# Interface mutations in an antibody Fv designed against ferredoxin Fdx8

The binder covers a mostly loop-built surface of ferredoxin Fdx8 from Sorangium cellulosum, where cysteines and other nonpolar residues are bordered by acidic side chains. All structures and binding changes here are computed rather than measured, reflecting how a structure prediction model rates each variant's interface.

Target sequence: MAYVIAEPCVATCDTACVPVCPVDCIHGPLAADEISRIPEGERKTRLAGLQLYIDPESCICCGACENECPVGAIFDEDELPAEWQRYREINARFFDDRAKERAPEET

Starting Fv: VH: QVQLVQSGAEVKKPGASVKVSCKASGYTSSMLIINWVRQATGQGLEWMGWINVKYGNTGYAQKFQGRVTMTRNTSISTAYMELSSLRSEDTAVYYCARFATTGGIFYFDYWGQGTTVTVSS VL: QSVLTQPPSVSAAPGQKVTISCSGSSSNIGKNAVSWYQQLPGTAPKLLIYDNNKRSSGIPDRFSGSKSGTSATLGITGLQTGDEADYYCGTLIKYERLTVVFGGGTKLTVL

Structure prediction before any mutation:
């Protein structure tokens, strides 16, 4: 059971949800500070097809992230709209791919 | 007014298990996350782990992994902490505390009264 | 030992001021807000300060908190004998799982 970031986040990536996570399990394809520095007029182009993701294995289901999202993109998995059910796997798969990129131990 | 009420004192022998309860009342949020913290006599606070009472998911401090089990009964807003294979070093007061947030800032705003567990032969 | 370092004890006379330090690292206090808890003899801890410097409901303004870099400080002015207690700082370590850490505690004696 986890919270899920769905379609309203795509090409938006507000990042207000990132610092409020008590387990730091919200990530994206760019660092949050990098995203925040994108000029407003460039955001739609540079963030096309991109979103932030919640790691379902780390999430404690506290709901803090949902409260901070200005575009209502974050849902309790049980309350995720039917049209956005695919985002459960989209969020989870992002962390599976990141795990493959890491060496088993770095030192 | 939020209140956490814990079960009464326990006396146990080494090797036994103990299960402490923590019943929450007076809160309005649908989300209740209870943390367990223990304190041996004359010692500091030692964090043990957490449980989300709504969903039942948990996380344990590494020191207690394998010996602690946290469960809940959502219908009565009660969390449980069970510690197995007790040793004399487990003699302590066990507290539950509500993990709360304001704007993504986390703290323990309410604590149970504590449950004394004495492990002696 | 404790991840967060506090002096074991402090003392001062009634009416005076005392401060209690809490030293951590960039991975805990450096990134996360600090809370402070008062534990009167024989009782459960009680929240005093959250978000570094905000007082919990009902806490008098002679209790104060601050944070600078990787250290936090609890200040108590106008000391009363009823302030004699153990004081703990606490914070998080965010490591893709919840980890809560406390300081070792400071015993305040009011003489």
């Amino acid at each position: 059971m986890a919270y899920v970031i769905a379609e309203p986040c795509v090409a938006t990536c507000d990042t207000a949800c990132v610092p409020v996570c008590p387990v730091d399990c919200i990530h994206g394809p760019l660092a949050a500070d990098e995203i925040s520095r994108i000029p407003e007029g460039e955001r739609k182009t540079r963030l096309a097809g991109l979103q932030l993701y919640i790691d379902p294995e780390s999430c404690i289901c506290c709901g803090a992230c949902e409260n901070e999202c200005p575009v209502g993109a974050i849902f309790d998995e049980d309350e995720l709209p039917a049209e956005w059910q695919r985002y459960r796997e989209i969020n989870a798969r992002f962390f599976d791919d990141r795990a493959k990129e890491r060496a088993p131990e770095e030192t | 007014q939020v209140q956490l009420v814990q079960s009464g004192a326990e006396v146990k022998k080494p090797g036994a298990s103990v299960k402490v309860s923590c019943k929450a009342s007076g809160y309005t949020s649908s989300m209740l996350i209870i943390n367990w913290v223990r304190q041996a006599t004359g010692q500091g606070l030692e964090w043990m782990g957490w449980i989300n009472v709504k969903y039942g998911n948990t996380g344990y401090a590494q020191k207690f992994q394998g010996r602690v089990t946290m469960t809940r009964n959502t219908s009565i807003s009660t969390a449980y902490m069970e510690l197995s294979s007790l040793r004399s070093e487990d003699t302590a007061v066990y507290y539950c505390a509500r993990f709360a947030t304001t704007g993504g800032i986390f703290y323990f705003d309410y604590w149970g009264q504590g449950t004394t567990v004495t492990v002696s032969s | 030992q404790s991840v967060l370092t506090q002096p074991p004890s402090v003392s001062a006379a009634p009416g005076q001021k005392v401060t209690i330090s809490c030293s951590g690292s960039s991975s805990n206090i450096g990134k996360n807000a600090v809370s402070w808890y008062q534990q009167l003899p024989g009782t459960a801890p009680k929240l005093l300060i959250y978000d570094n410097n905000k007082r919990s409901s009902g806490i008098p303004d002679r209790f104060s908190g601050s944070k600078s870099g990787t250290s936090a400080t609890l200040g108590i002015t106008g000391l009363q004998t009823g302030d004699e207690a153990d004081y703990y700082c606490g914070t998080l370590i965010k490591y893709e799982r919840l980890t809560v850490v406390f300081g070792g505690g400071t015993k305040l004696t009011v003489l």

Binder residues carry H: (heavy chain) or L: (light chain), target residues have no prefix, and numbering is sequential along each chain. At the start, the heavy chain mainly meets Ile60 to Cys62, while CDR-L3 lies along Pro19 to Asp24.

## H:N52S + H:G103K

H:Asn52 in CDR-H2 hydrogen-bonds to the backbone of Ile60 and Cys61, and H:Gly103 in CDR-H3 grazes Val20 and Glu68. It would seem that serine and lysine here leave predicted affinity far lower. No reliable pose emerges. Serine may be too short for the backbone bonds, or lysine too bulky for the loop.

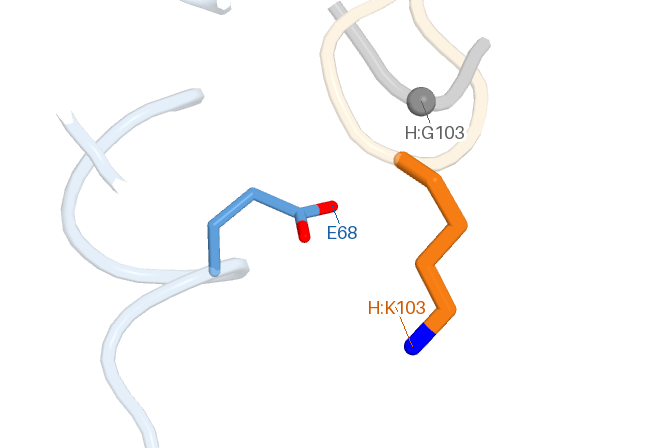
H:G103K near Glu68, with the old side chain gray, the new one orange and target residues blue. These views use one predicted model apiece and draw its polar contacts as dashes; a bond that most other predictions lack is treated as absent in the text.

## H:Y55K

H:Tyr55 in CDR-H2 rests against Met1 and Cys61 and hydrogen-bonds to Asp76. In this model, lysine appears to leave the Fv better at binding, and the variant becomes the current lead. H:Lys55 keeps both packing contacts and forms salt bridges with Asp76 and Asp78, so its charge probably suits this acidic edge.

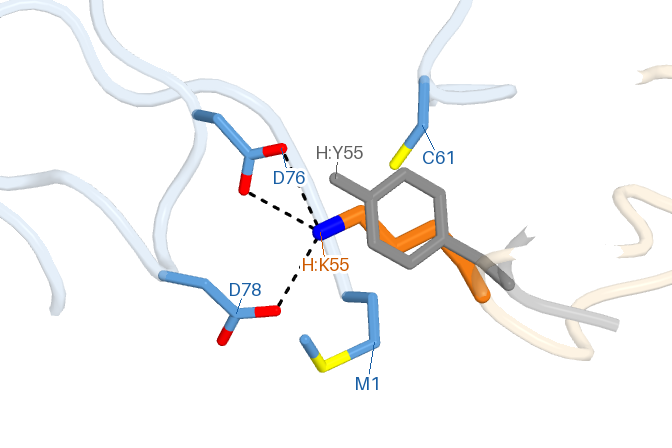
H:Y55K with Met1, Cys61, Asp76 and Asp78.

## L:E96N

L:Glu96 in CDR-L3 uses its backbone to hydrogen-bond with Val23 and Ser58. Once asparagine replaces it, affinity is expected to be lower. Both bonds survive, so the local contacts do not explain the decline. Changes elsewhere, including a lost bond from L:Lys94 to the Pro19 backbone, may contribute.

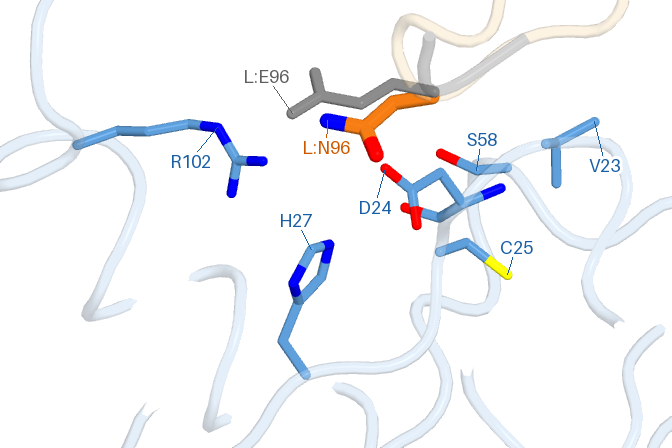
L:E96N with Val23, Asp24, Ser58 and Arg102.

## H:G104V + L:R97I

H:Gly104 in CDR-H3 skims Val20 and Ala64, and L:Arg97 in CDR-L3 just reaches Val23. With valine and isoleucine in their places, modelled binding probably deteriorates. H:Val104 gains packing against Pro19 and Val20, L:Ile97 stays peripheral, and H:Met31 loses Cys62. The added bulk may disturb how the heavy chain sits.

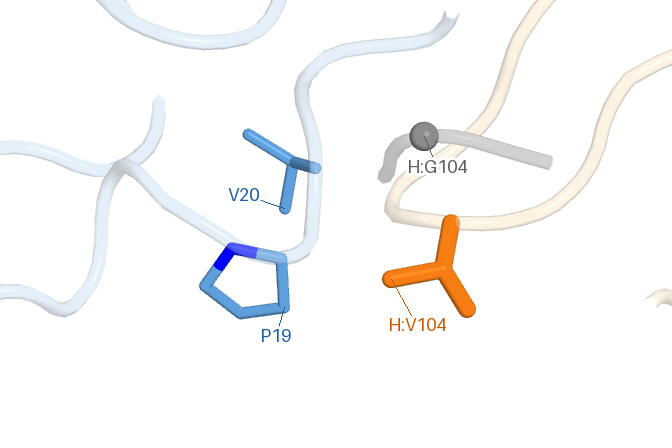
H:G104V with Pro19 and Val20.

## H:T101D

H:Thr101 in CDR-H3 makes only glancing contact with Ala64. Set against the current lead, the aspartate variant is far inferior in predicted binding. The model cannot place it reliably, perhaps because a carboxylate is costly to bury beside a largely nonpolar surface.

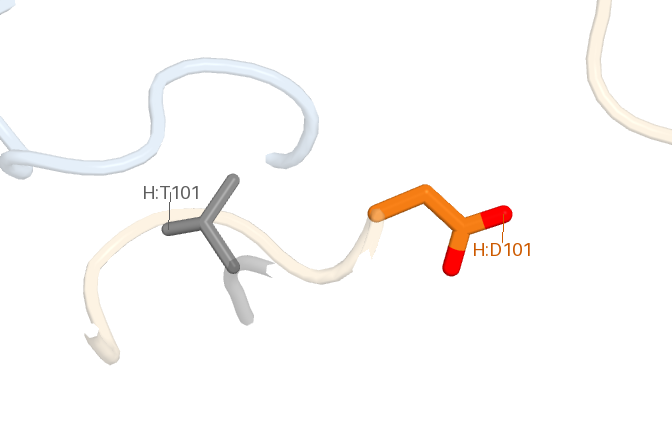
H:T101D, with the previous binder overlaid on the new pose and no target residue near enough to draw.

## L:E96H

Histidine replaces L:Glu96, whose backbone bonds to Val23 and Ser58. The mutation would seem to leave computed affinity lower. The pose shifts, and L:His96 keeps only the Ser58 bond. Bonds from other binder residues to the Pro19 and Cys59 backbones also disappear, suggesting a poorer overall fit.

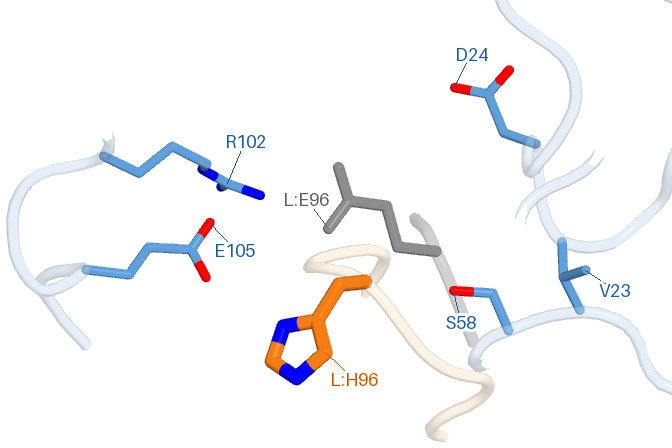
L:E96H with Val23, Asp24, Ser58, Arg102 and Glu105.

## H:N52W

In the current lead, H:Asn52 hydrogen-bonds to the Ile60 backbone. Tryptophan here appears to leave the modelled Fv far worse at binding. No dependable pose results, and the large ring plausibly cannot fit where a small amide approaches the target's main chain.

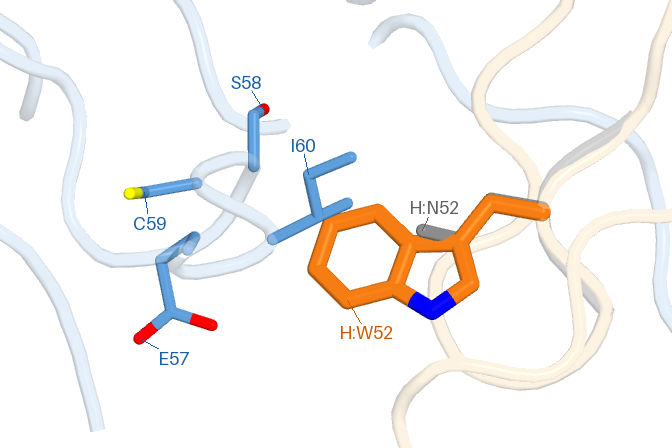
H:N52W with Glu57 to Ile60, the previous binder overlaid on the new pose.

## H:W50L + H:N57F

In CDR-H2, H:Trp50 lies against Ile60 and H:Asn57 bonds to the Cys59 backbone. Once leucine and phenylalanine are in the sequence, predicted affinity is far lower. The pose is uncertain. Leucine offers less packing surface and the phenylalanine side chain cannot make the hydrogen bond, so either could be responsible.

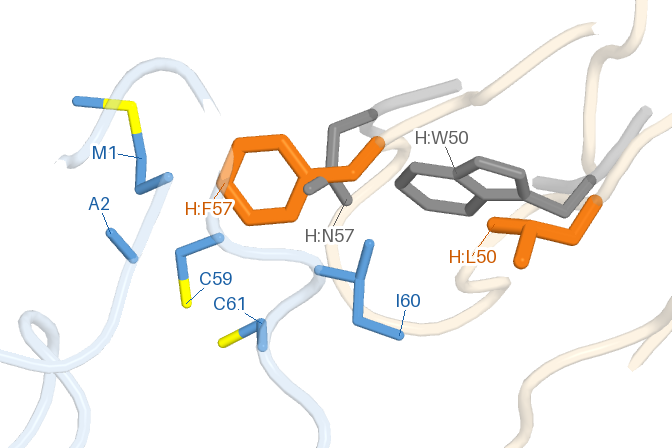
H:W50L + H:N57F with Met1, Ala2 and Cys59 to Cys61.

## H:G103N + L:K94V

H:Gly103 lightly brushes Val20 and Glu68, whereas L:Lys94 in CDR-L3 bonds to the Pro19 and Cys21 backbones and lies across Pro22 and Asp24. For this variant, computed binding probably deteriorates. In a shifted pose, H:Asn103 remains marginal and L:Val94 contacts only Val23. Losing lysine's reach is a plausible cause, though neither mutation is isolated.

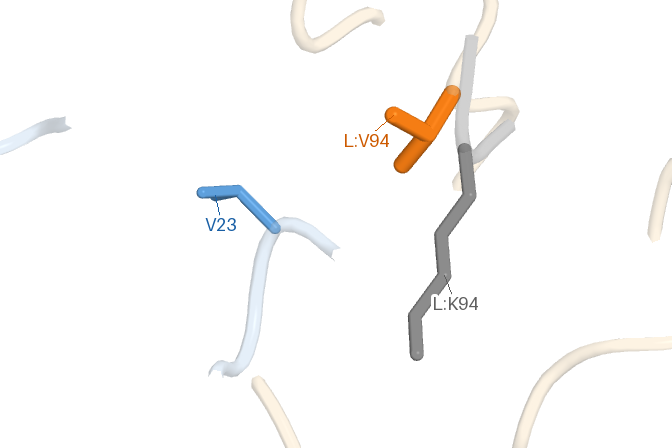
L:K94V with Val23, the previous binder overlaid on the new pose.

## H:N57Y + L:Y95I

H:Asn57 bonds to the Cys59 backbone, while L:Tyr95 in CDR-L3 scarcely meets Val23. Compared with the current lead, the variant's predicted binding is inferior. H:Tyr57 bonds to the Met1 backbone and packs against Met1 and Cys61, and L:Ile95 stays marginal. H:Lys55 loses Met1 and H:Met31 loses Cys62, so the new ring may displace useful contacts.

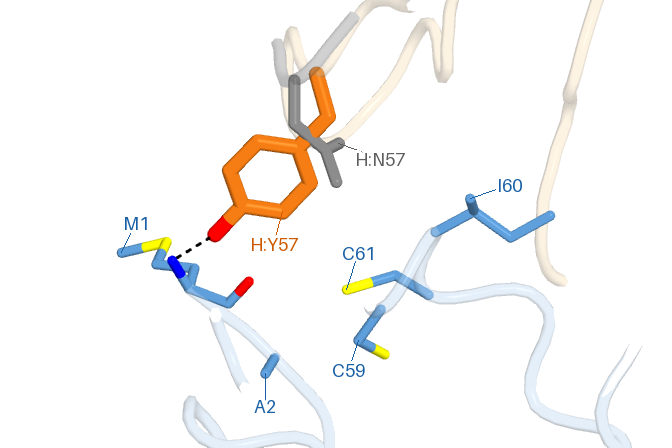
H:N57Y with Met1, Ala2 and Cys59 to Cys61.

## H:K55H

H:Lys55 lies against Met1 and Cys61 and pairs with Asp76 and Asp78. It would seem that histidine leaves predicted affinity about where it was, and lysine is retained. H:His55 keeps the packing but trades both salt bridges for a hydrogen bond to Asp76. A new salt bridge between H:Lys54 and Glu79 may compensate.

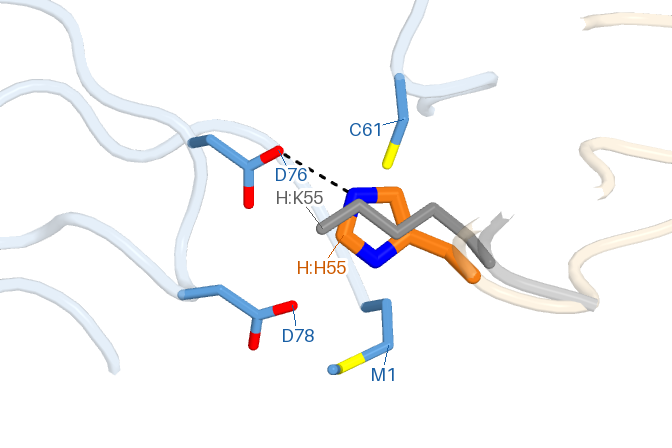
H:K55H with Met1, Cys61, Asp76 and Asp78.

## H:T101L + L:E96P

H:Thr101 only grazes Ala64, and the L:Glu96 backbone bonds to Val23 and Ser58. In this model, leucine and proline appear to make the Fv better at binding, and both are carried forward.

The pose shifts, with H:Leu101 settling against Pro22 and Cys62. L:Pro96, which has no backbone NH, keeps the Ser58 bond but not the one to Val23. L:Lys94 gives up its backbone bonds and gains Val23, while L:Tyr95 gains Asp24. Nonpolar packing by leucine would fit the earlier aspartate result, but the gain belongs to the pair.

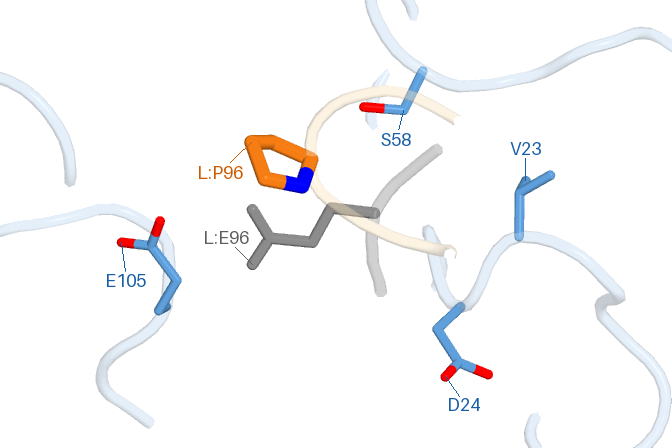
L:E96P with Val23, Asp24, Ser58 and Glu105.

## H:L101W + L:Y95W

H:Leu101 contacts Pro22 and Cys62. L:Tyr95 now nestles among Asp24, Cys25, His27, Asp55 and Ser58, hydrogen-bonding to Asp55. Once both become tryptophan, affinity is expected to be lower. H:Trp101 keeps the same partners, and L:Trp95 retains the Asp55 bond while extending to the target's Phe95 and Ala103. H:Phe106 loses Pro22 and Ile60, which suggests crowding.

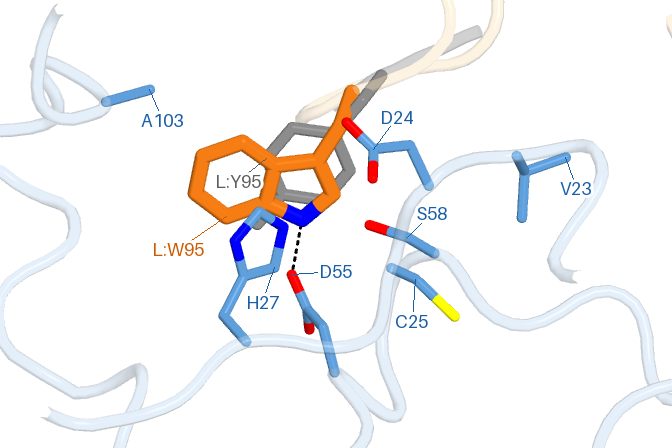
L:Y95W with Asp24, Cys25, His27, Asp55, Ser58 and Ala103.

## H:N57M + L:K94I

H:Asn57 now sits loosely beside Met1 and Cys59 to Cys61, while L:Lys94 spans Pro22 to Asp24. With methionine and isoleucine, modelled binding probably deteriorates sharply. H:Met57 packs against Met1, Ile60 and Cys61, but L:Ile94 holds only Val23, and L:Tyr95 loses much of its packing. As with valine earlier, a branched residue at L:94 may unsettle the loop, although methionine could share the blame.

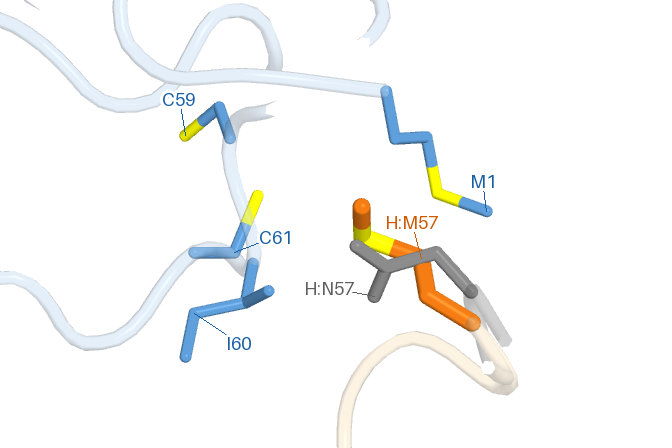
H:N57M with Met1 and Cys59 to Cys61.

## L:R97N

L:Arg97 has only a faint contact with Glu57. Set against the current lead, the asparagine variant is about indistinguishable in predicted binding, and arginine stays. L:Asn97 makes no persistent contact, consistent with a peripheral position.

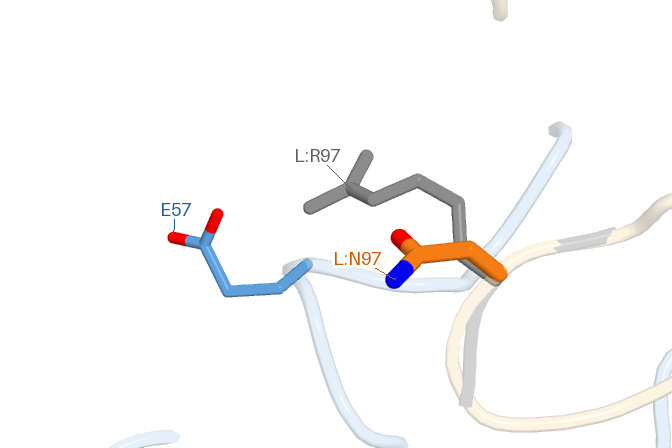
L:R97N with Glu57.

## H:N57K

H:Asn57 only skirts Met1 and Cys59 to Cys61. Lysine would seem to leave predicted affinity higher, and it joins the current lead. H:Lys57 lies along Met1 and hydrogen-bonds to the backbones of Met1, Pro56 and Cys59. Its long, flexible chain probably brings a donor to carbonyls that asparagine cannot reach in this pose.

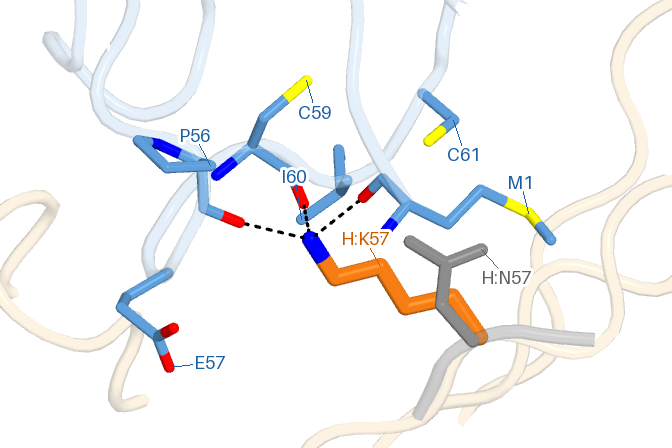
H:N57K with Met1, Pro56, Glu57 and Cys59 to Cys61.

## H:K55H + L:Y95L

H:Lys55 pairs with Asp76 and Asp78, and L:Tyr95 covers the patch around His27 while bonding to Asp55. In this model, histidine and leucine appear to leave the Fv far worse at binding. H:His55 again hydrogen-bonds to Asp76, L:Leu95 has no lasting contact, and L:Pro96 loses its Ser58 bond. Because H:K55H alone is roughly neutral in an earlier background, losing the tyrosine is the likelier cause.

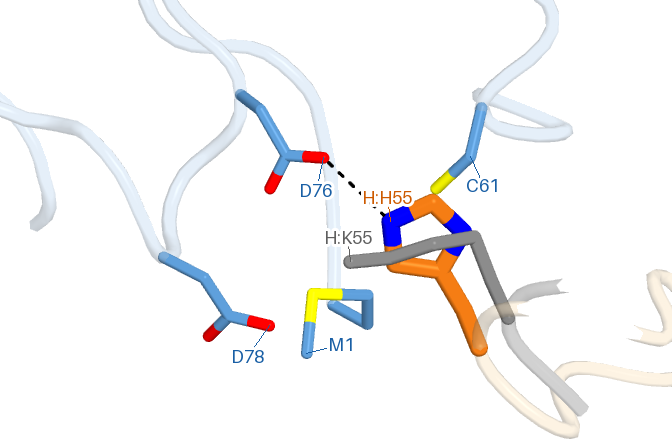
H:K55H beside Met1, Cys61, Asp76 and Asp78.

## The final design and what the target favors

The best design carries H:Y55K + H:N57K + H:T101L + L:E96P. Its interface is confidently modelled, and its predicted binding is far better than that of the start.

Final Fv: VH: QVQLVQSGAEVKKPGASVKVSCKASGYTSSMLIINWVRQATGQGLEWMGWINVKKGKTGYAQKFQGRVTMTRNTSISTAYMELSSLRSEDTAVYYCARFALTGGIFYFDYWGQGTTVTVSS VL: QSVLTQPPSVSAAPGQKVTISCSGSSSNIGKNAVSWYQQLPGTAPKLLIYDNNKRSSGIPDRFSGSKSGTSATLGITGLQTGDEADYYCGTLIKYPRLTVVFGGGTKLTVL

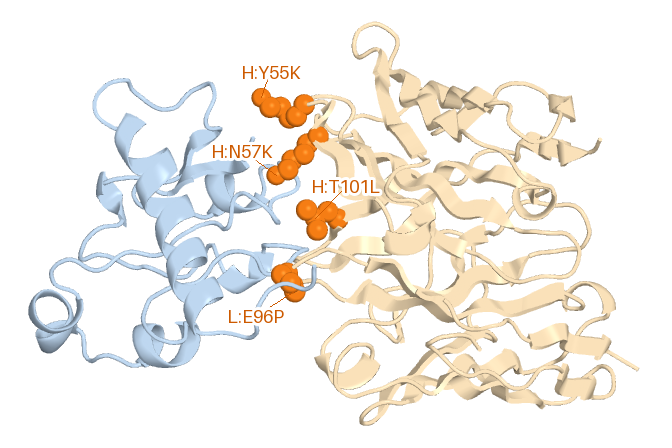
The final complex, with the target pale blue, the binder pale orange and side chains that differ from the start as orange spheres.

The predictions favor a nonpolar center over Pro22, Ile60 and Cys62, supplied by H:Met31, H:Ile33, H:Trp50, H:Leu101 and H:Phe106. Beside it, they favor donors to the target's backbone: a compact asparagine at H:52 and a long lysine at H:57. Lysine at H:55 complements Asp76 and Asp78, with histidine comparable as a single change. In CDR-L3, the preferred arrangement is lysine at L:94 across Pro22 to Asp24, tyrosine at L:95 bonding to Asp55, and proline at L:96, tested only together with H:Leu101.

The predictions disfavor aspartate at H:101, tryptophan at H:52, and asparagine or histidine at L:96. Paired mutations also argue, less directly, against aromatic or nonpolar residues at H:57, branched residues at L:94, replacing L:Tyr95, and enlarging H:Gly103 or H:Gly104.